Fitting a nanobody to the helix and strand of a GIY-YIG domain

One patch of a bacterial GIY-YIG domain-containing protein mixes several kinds of chemistry. A helix displays leucine, isoleucine and phenylalanine among charged and polar side chains, and a strand runs nearby. A binder must cover the hydrophobic groups while compensating any polar group it cuts off from water. Here a nanobody is mutated in steps, each made on the parent, meaning the best design so far. All structures and effects come from a prediction model rather than measurement, and real binding may differ.

Target sequence: MAHVVYILQCADKTLYVGCTSNLERRIFQHNHAKAGAHYTKIRRPVVLKHSETFRTFKKARAREAEIKRWSRKKKLKLIDQHAYRKS

Starting nanobody: EVQLLESGGGEVQPGGSLRLSCAASGFTVSSYWMSWYRQAPGKQREWVSVITSSGEIAYAESVKGRFTISRDNAKNTLYLQMSSLRAEDTAVYYCAKLGSPLRLGSGYVPEYWGQGTLVTVKP

Modelled complex:
């Protein structure tokens, strides 16, 4: 089972960092579910900007915690590195 | 070529029912997130419902409990079953194919639209 650490950009341009075993379903929950995360629920729609896959939950949770501690600028730098390479 | 062709609109009495169809070609409906939108005269186009590739479904609060989205994979067709129709449901209804939610930066916004089908709920 893969574990995914992800960064969403919300409608107000703020960033949300999370971890999930099913990224597609989690994006659905953030945008549509009543019981979704409060932060993203009030800032819909949200868009995937970055993801990283891990084999273990422990490694994914550690990476999530690391990215959550980063400044907005550092999170954006990570996002831009991936967007640049893929464009 | 992606095409979306809506049908099934018409006039109906309050409390009545209609089933809208969206025949898709150029892609497989079950492989994408599919959505219904509507646009009432003088208003912005608004989201009504979505069904994901895995079958997760959501509705706008204004239609919840009255509308049902579904698909028939063999016919490559999306449906919207509308019941308990009200005057405020009068609108042109649009089928939409969404971009992949897993593609970075693009989100799951409509990529392709149908031409729409008019639903009129009589006073």
């Amino acid at each position: 089972m893969a574990h995914v650490v992800y960064i969403l950009q919300c409608a107000d341009k703020t960033l949300y960092v999370g971890c999930t075993s099913n990224l597609e379903r989690r994006i659905f929950q953030h945008n549509h579910a009543k019981a979704g995360a409060h932060y993203t629920k009030i800032r819909r729609p949200v868009v995937l900007k970055h993801s990283e896959t891990f084999r273990t939950f422990k490694k994914a949770r550690a990476r999530e915690a690391e990215i959550k501690r980063w400044s907005r600028k550092k999170k954006l730098k990570l996002i831009d590195q991936h967007a640049y390479r893929k464009s | 070529e992606v095409q979306l062709l809506e049908s099934g609109g018409g006039e109906v009495q309050p409390g009545g029912s209609l089933r809208l169809s969206c025949a898709a070609s150029g892609f497989t409906v079950s492989s994408y997130w599919m959505s219904w939108y509507r646009q009432a005269p003088g208003k912005q186009r608004e989201w009504v419902s979505v069904i994901t590739s895995s079958g997760e479904i959501a509705y706008a609060e204004s239609v919840k409990g009255r509308f049902t989205i579904s698909r028939d994979n063999a016919k490559n067709t999306l449906y919207l079953q509308m019941s308990s129709l009200r005057a405020e449901d009068t609108a042109v209804y649009y089928c939409a194919k969404l971009g992949s939610p897993l593609r970075l930066g693009s989100g799951y916004v409509p990529e392709y639209w149908g031409q729409g089908t008019l639903v009129t709920v009589k006073p």

Numbering is sequential along each chain. Target residues are labelled as such, and all others belong to the nanobody.

The first step combines Trp33→Phe, Glu56→Ser, Leu102→Gly and Gly107→Leu. Trp33 in CDR1 hydrogen-bonds to target Glu24 and, like Glu56 in CDR2, rests on target Phe28. In CDR3, Leu102 covers target Leu23 and Glu24, and Gly107 grazes target Val47. Predicted engagement wanes sharply. The variant has no reliable placement, perhaps because it gives up both a hydrogen bond donor and hydrophobic bulk, though no single mutation can be blamed.

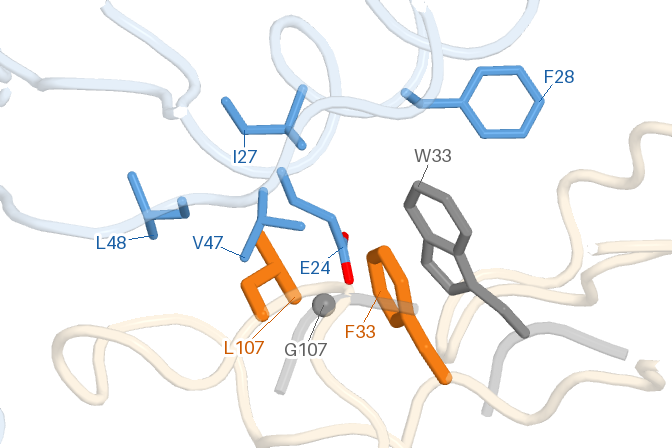
Trp33→Phe and Gly107→Leu, with old side chains gray, new ones orange, and target Glu24, Ile27, Phe28, Val47 and Leu48 blue. Throughout, dashed lines are the polar contacts of just the one model drawn; the discussion ignores those that don't recur across predictions.

Arg103→Ile changes a CDR3 residue that only brushes target Leu48. Taken alone, this variant is predicted to bind about as tightly as the parent, which stays in place. Isoleucine makes the same faint contact, suggesting that neither side chain contributes much.

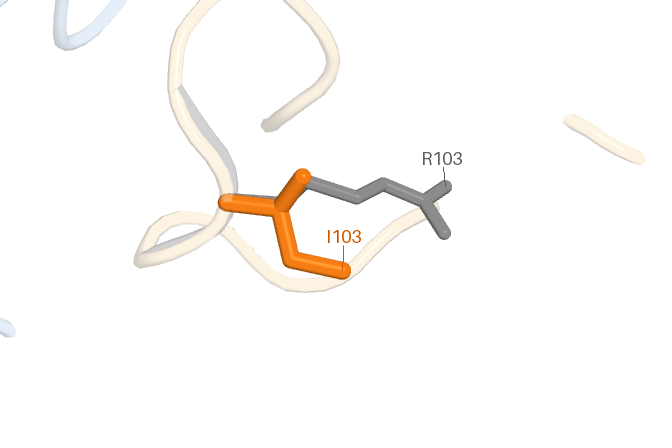
Arg103→Ile, with no target residue near enough to draw.

Thr52→Tyr enlarges a CDR2 residue lying against target Phe28. With this mutation included, the binder is expected to underperform the parent. Its position on the target becomes uncertain, possibly because the ring needs more room than threonine leaves.

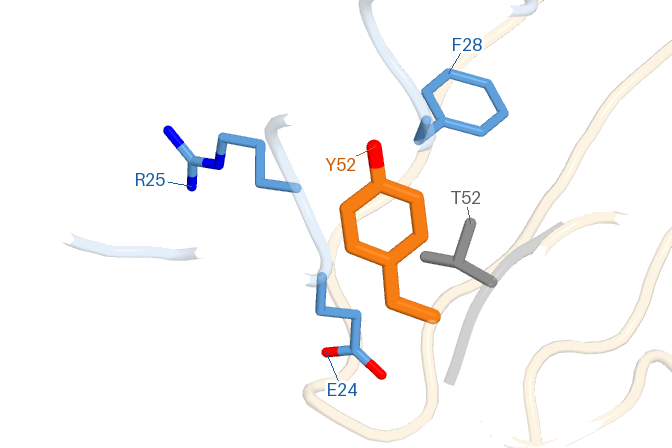
Thr52→Tyr beside target Glu24, Arg25 and Phe28.

Ser53→Thr adds a methyl group to a CDR2 residue that hydrogen-bonds to target Glu24. Modelled engagement intensifies, and the variant becomes the parent. Threonine keeps the bond, and its branched side chain may hold the hydroxyl more steadily toward the carboxylate.

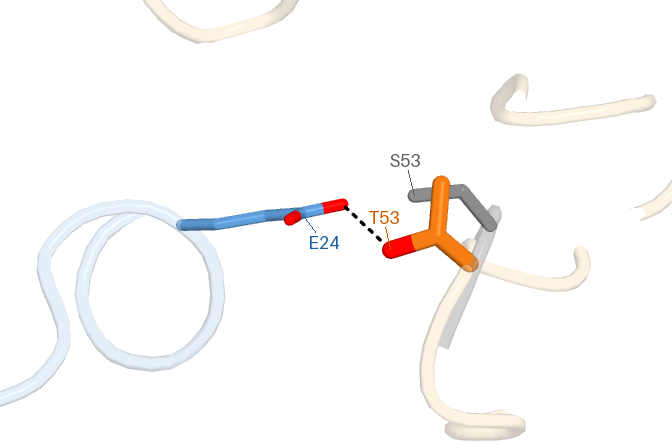
Ser53→Thr beside target Glu24.

The next step joins Glu56→Ser, Ile57→Arg, Leu104→Asn and Gly105→Ala. In this parent, Glu56 contacts target Phe28 and forms a salt bridge with target Arg25, while Ile57 skims target Phe28. In CDR3, Leu104 lies against target Leu48, Lys49, His50 and His82, and Gly105 shares a backbone hydrogen bond with target Leu48. The variant is predicted to bind far less tightly than the parent. No dependable complex emerges, and disruption at either the helix or the strand could be responsible.

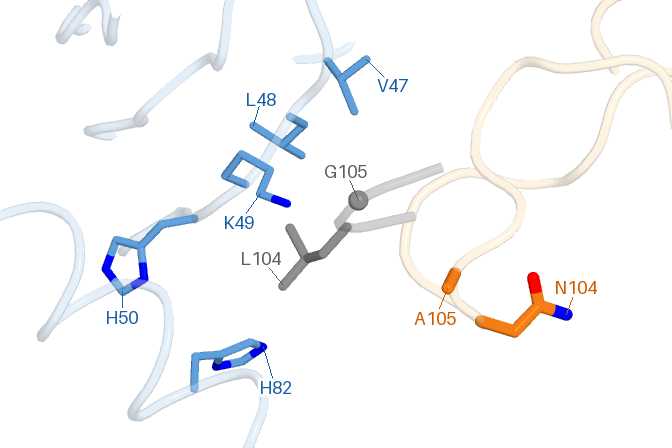
Leu104→Asn and Gly105→Ala laid onto the parent's pose, near target Val47, Leu48, Lys49, His50 and His82.

Thr53→Ala removes the hydroxyl that bonds to target Glu24. With alanine here, the binder is expected to fall far behind the parent. It cannot be placed with confidence. Since serine and threonine both support the interface, their shared hydroxyl is probably the important feature.

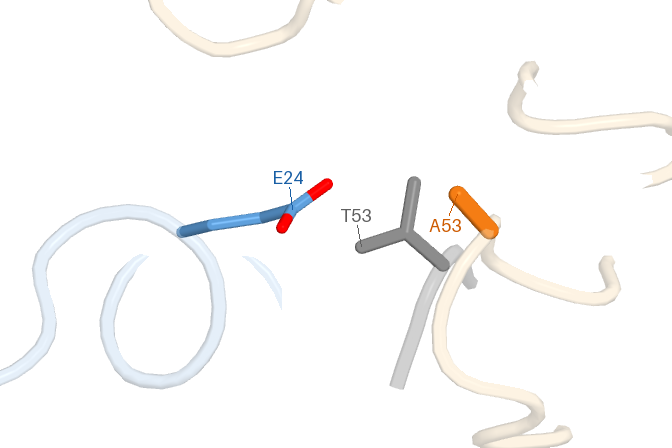
Thr53→Ala beside target Glu24.

Glu56→Ser now comes alone, shortening the side chain that meets target Arg25 and Phe28. Computed engagement drops steeply. The model settles on no clear arrangement, plausibly because serine has neither the charge to pair with arginine nor the length to cover the ring.

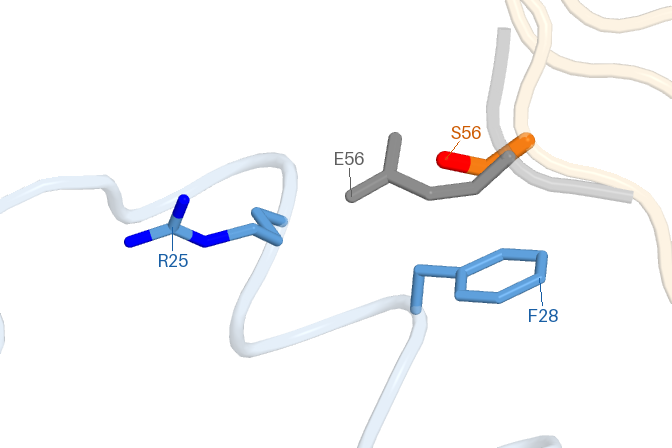
Glu56→Ser beside target Arg25 and Phe28.

Leu102→Asn puts an amide where leucine covers target Leu23 and Glu24. On its own, this variant is predicted to bind much more weakly than the parent. Its binding geometry is unresolved. The two side chains are similar in size, so the likely loss is hydrophobic character.

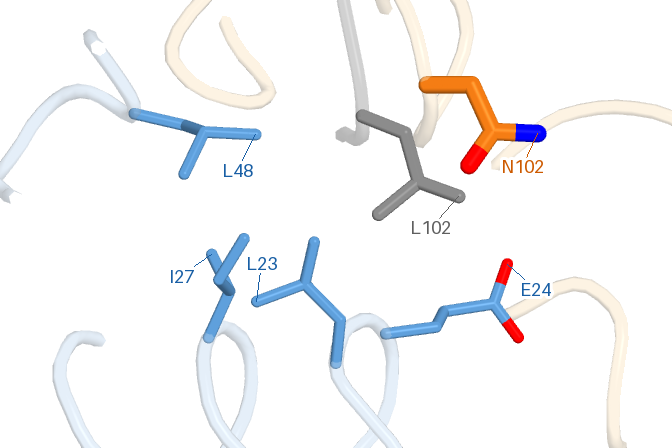
Leu102→Asn among target Leu23, Glu24, Ile27 and Leu48.

Val50→Ile lengthens a CDR2 side chain that sits against target His32. With this mutation included, the binder is expected to outbind the parent, and it becomes the new parent. Isoleucine touches target Phe28 and His32 only lightly, so the contacts do not explain the gain.

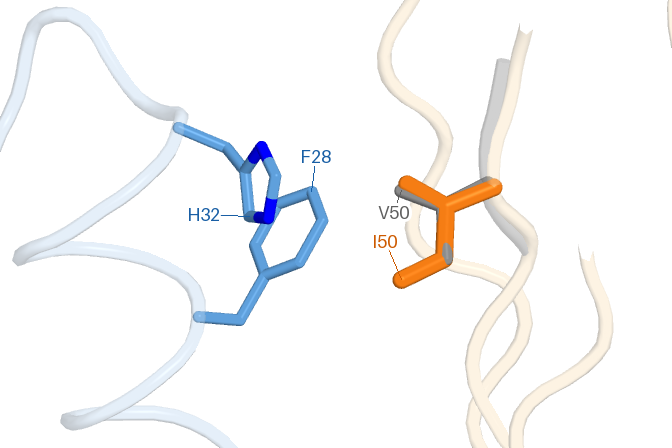
Val50→Ile beside target Phe28 and His32.

Glu56→Leu replaces the acid, whose steady contact in this parent is target Phe28, with a hydrocarbon. Predicted engagement wanes greatly. Leucine lies against target Arg25 and Phe28. Ile50 and the CDR3 residue Tyr108 settle against target His32, but Tyr108 loses its contact with target Ile27 and its hydrogen bond to target Asn31. Together with the serine result, this suggests that a negative charge near target Arg25 matters, even though the salt bridge does not appear in every parent.

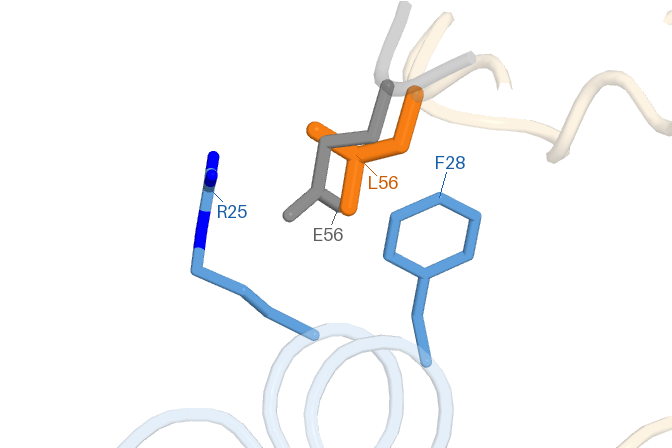
Glu56→Leu beside target Arg25 and Phe28.

Ile50→Val comes with three CDR3 mutations, Ser100→Asn, Ser106→Gly and Val109→Glu. Ile50 grazes target Phe28 and His32, Ser106 grazes target Val47, and the other two have no consistent partner. The variant is predicted to bind less tightly than the parent. Valine again rests on target His32, and the other three gain no contacts. Undoing the earlier gain at position 50 may account for the decline, but the loop mutations could contribute.

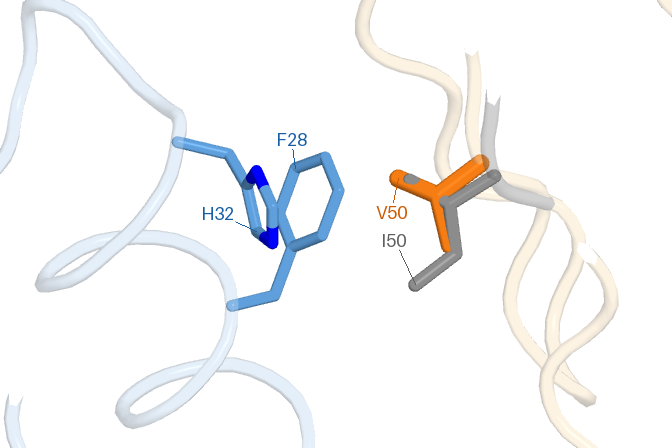
Ile50→Val beside target Phe28 and His32.

Another step combines Thr52→Tyr, Thr53→Asp, Ala58→Arg and Tyr108→Val. Thr52 meets target Phe28, Thr53 bonds to target Glu24, and Ala58 in CDR2 fits against target Phe28 and His32. Tyr108 leans on target Ile27 and hydrogen-bonds to target Asn31 and His32. Carrying all four, the binder is expected to trail the parent badly. No trustworthy placement results. Crowding at target Phe28, repulsion from target Glu24 and lost hydrogen bonds are all possible causes.

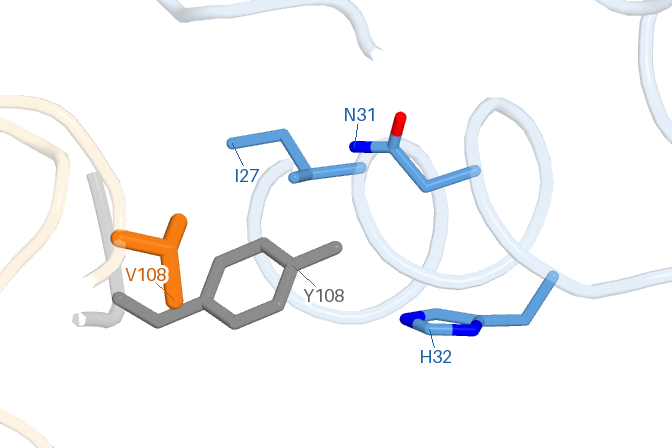
Tyr108→Val laid onto the parent's pose, near target Ile27, Asn31 and His32.

Leu104→Pro alters a residue that now contacts target Leu48, Lys49 and Lys86. Modelled engagement falls sharply. Proline retains only target Lys49, and Tyr108 shifts toward target His32, giving up target Ile27 and its bond to target Asn31. Framework Lys64 also nears the like-charged target Lys34. In this parent, proline seems to disturb the fit well beyond its own position.

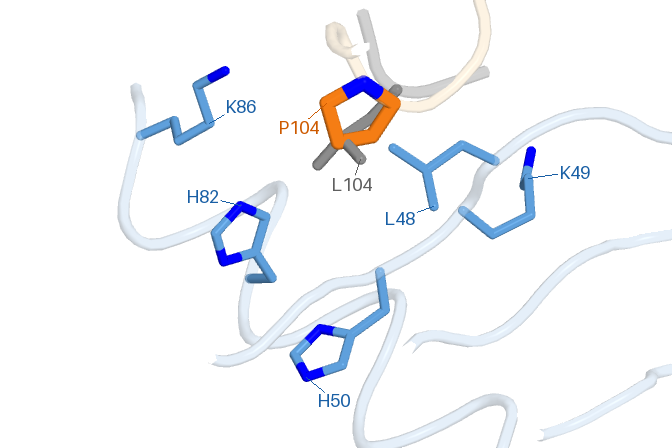
Leu104→Pro near target Leu48, Lys49, His50, His82 and Lys86.

Leu102→Trp brings a large ring to the contact with target Leu23 and Glu24. Taken alone, the variant is predicted to bind far less tightly than the parent. Tryptophan keeps both partners, and Trp33, Ile50 and Thr53 gain contacts on the helix. However, Gly105 loses its backbone bond to target Leu48, Pro101 leaves target Glu24, and Tyr108 leaves target Ile27. The extra bulk probably displaces CDR3.

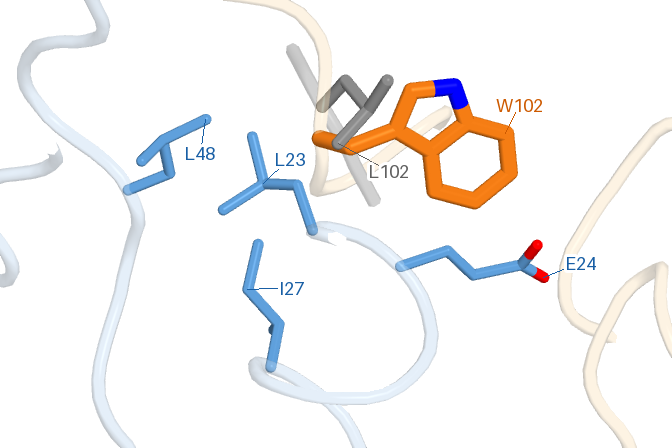
Leu102→Trp among target Leu23, Glu24, Ile27 and Leu48.

Tyr108→Phe removes the hydroxyl from the residue that bonds to target Asn31 and His32. With phenylalanine here, the binder is expected to underperform the parent by a wide margin. The ring still lies on target Ile27 and Asn31, but the hydrogen bonds are gone and Lys64 approaches target Lys34. Ring contact alone is apparently not enough.

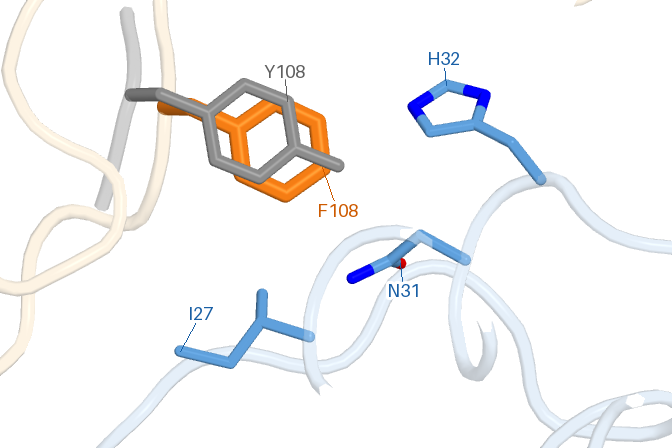
Tyr108→Phe beside target Ile27, Asn31 and His32.

Pro101→Ile replaces a CDR3 residue nestled against target Glu24 and Ile27. Computed engagement weakens greatly. Isoleucine keeps only target Ile27, which Tyr108 no longer rests on. Proline's compact, rigid ring may shape the loop so that its neighbours fit.

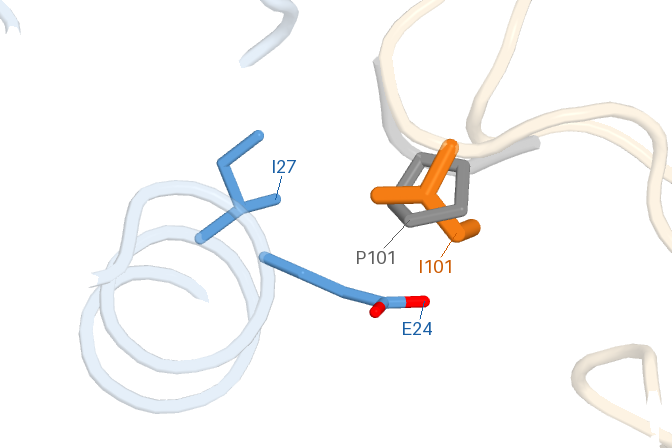
Pro101→Ile beside target Glu24 and Ile27.

Tyr32→Asn, Ile57→Thr, Gly99→Lys and Leu104→Pro are made together. Tyr32 in CDR1 and Gly99 in CDR3 have no lasting target contact, Ile57 brushes target Phe28, and Leu104 meets target Leu48, Lys49 and Lys86. This variant is predicted to bind more tightly than the parent and replaces it. Proline again keeps only target Lys49, and the other three gain no partners, but Trp33 now reaches target Ile27 and Thr53 sits more snugly on target Glu24. Because proline alone is harmful, one or more of its companions presumably compensates, perhaps through loop shape.

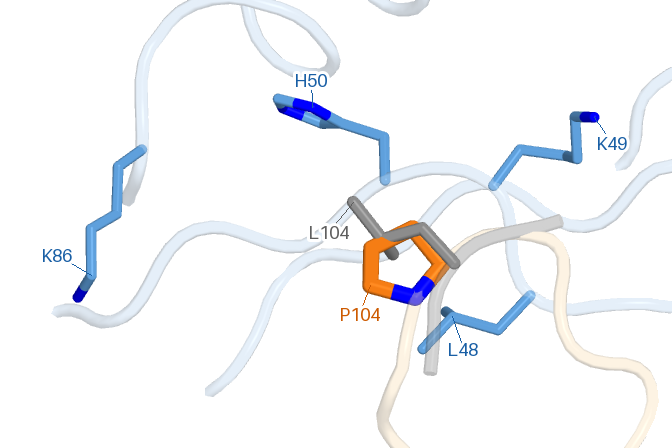
Leu104→Pro near target Leu48, Lys49, His50 and Lys86.

The next step groups Ile50→Val, Ser54→Gly, Glu56→Ser and Leu102→Gly. Ile50 skims target Phe28 and His32, and Ser54 in CDR2 skims target Arg25. Glu56 pairs with that arginine and touches target Phe28, while Leu102 covers target Leu23 and Glu24. With these mutations, the binder is expected to fall far short of the parent. It finds no convincing position, consistent with the earlier cost of Glu56→Ser, although the others may add to the damage.

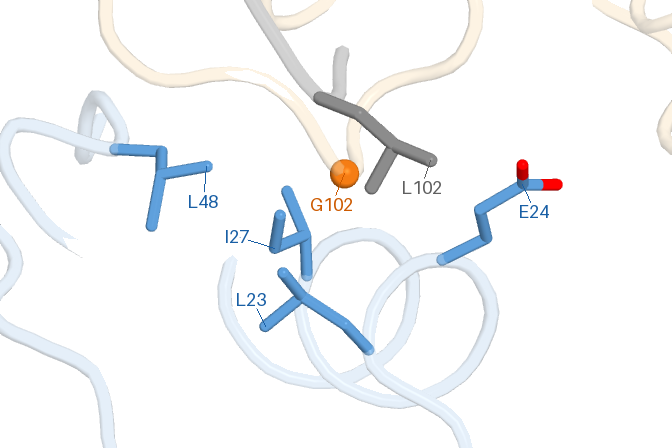
Leu102→Gly among target Leu23, Glu24, Ile27 and Leu48.

Gly105→Leu adds a side chain where the backbone bonds to target Leu48. Predicted engagement wanes markedly. The bond survives and leucine gains contact with target Lys49, so the contacts do not explain the loss. Glycine may permit a backbone shape that is strained for larger residues.

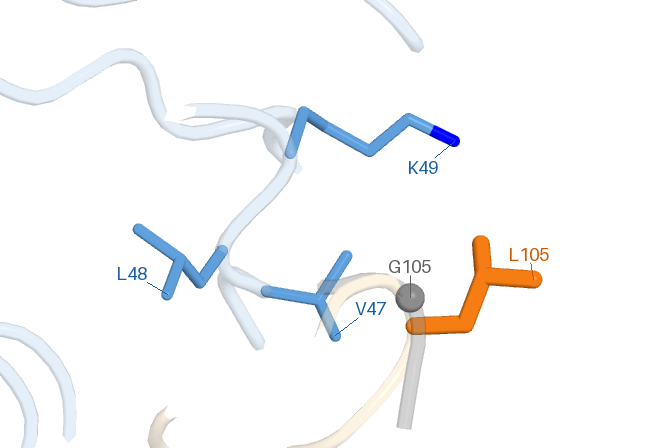
Gly105→Leu beside target Val47, Leu48 and Lys49.

The best design carries Tyr32→Asn, Val50→Ile, Ser53→Thr, Ile57→Thr, Gly99→Lys and Leu104→Pro. Its interface is modelled with confidence, and its predicted binding is far better than that of the starting nanobody.

Final sequence: EVQLLESGGGEVQPGGSLRLSCAASGFTVSSNWMSWYRQAPGKQREWVSIITTSGETAYAESVKGRFTISRDNAKNTLYLQMSSLRAEDTAVYYCAKLKSPLRPGSGYVPEYWGQGTLVTVKP

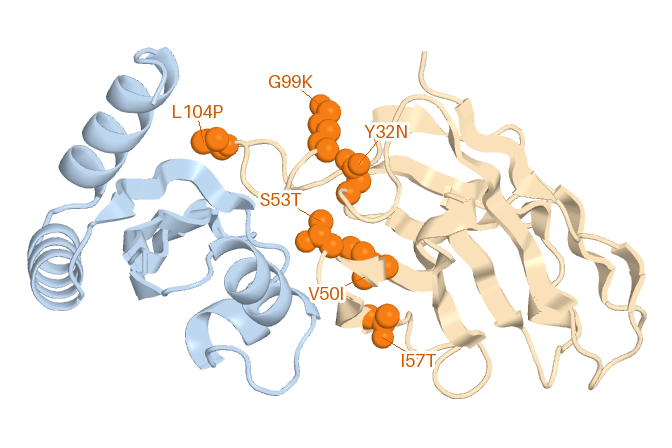
The final complex, with the target pale blue, the nanobody pale orange, and side chains that differ from the start as orange spheres.

The predictions favor a binder that covers the helix while supplying partners for its polar groups. Trp33, Thr52, Glu56 and Ala58 surround target Phe28, and framework Trp47 rests on target His32. Target Glu24 takes hydrogen bonds from Trp33 and from a hydroxyl at position 53, preferably threonine's. Glutamate is favored at 56, beside target Arg25, and tyrosine at 108, for target Asn31 and His32. Isoleucine is preferred to valine at 50. In CDR3, the favored residues are proline at 101 against target Ile27, a medium-sized hydrophobic leucine at 102 over target Leu23, and glycine at 105 for the backbone pairing with target Leu48.

The predictions argue against removing those hydroxyls or the acid, making position 102 polar, or adding bulk at 52, 102 or 105, even when new contacts appear. Position 103 tolerates a very different side chain, whereas proline at 104 is favored only alongside its accompanying mutations.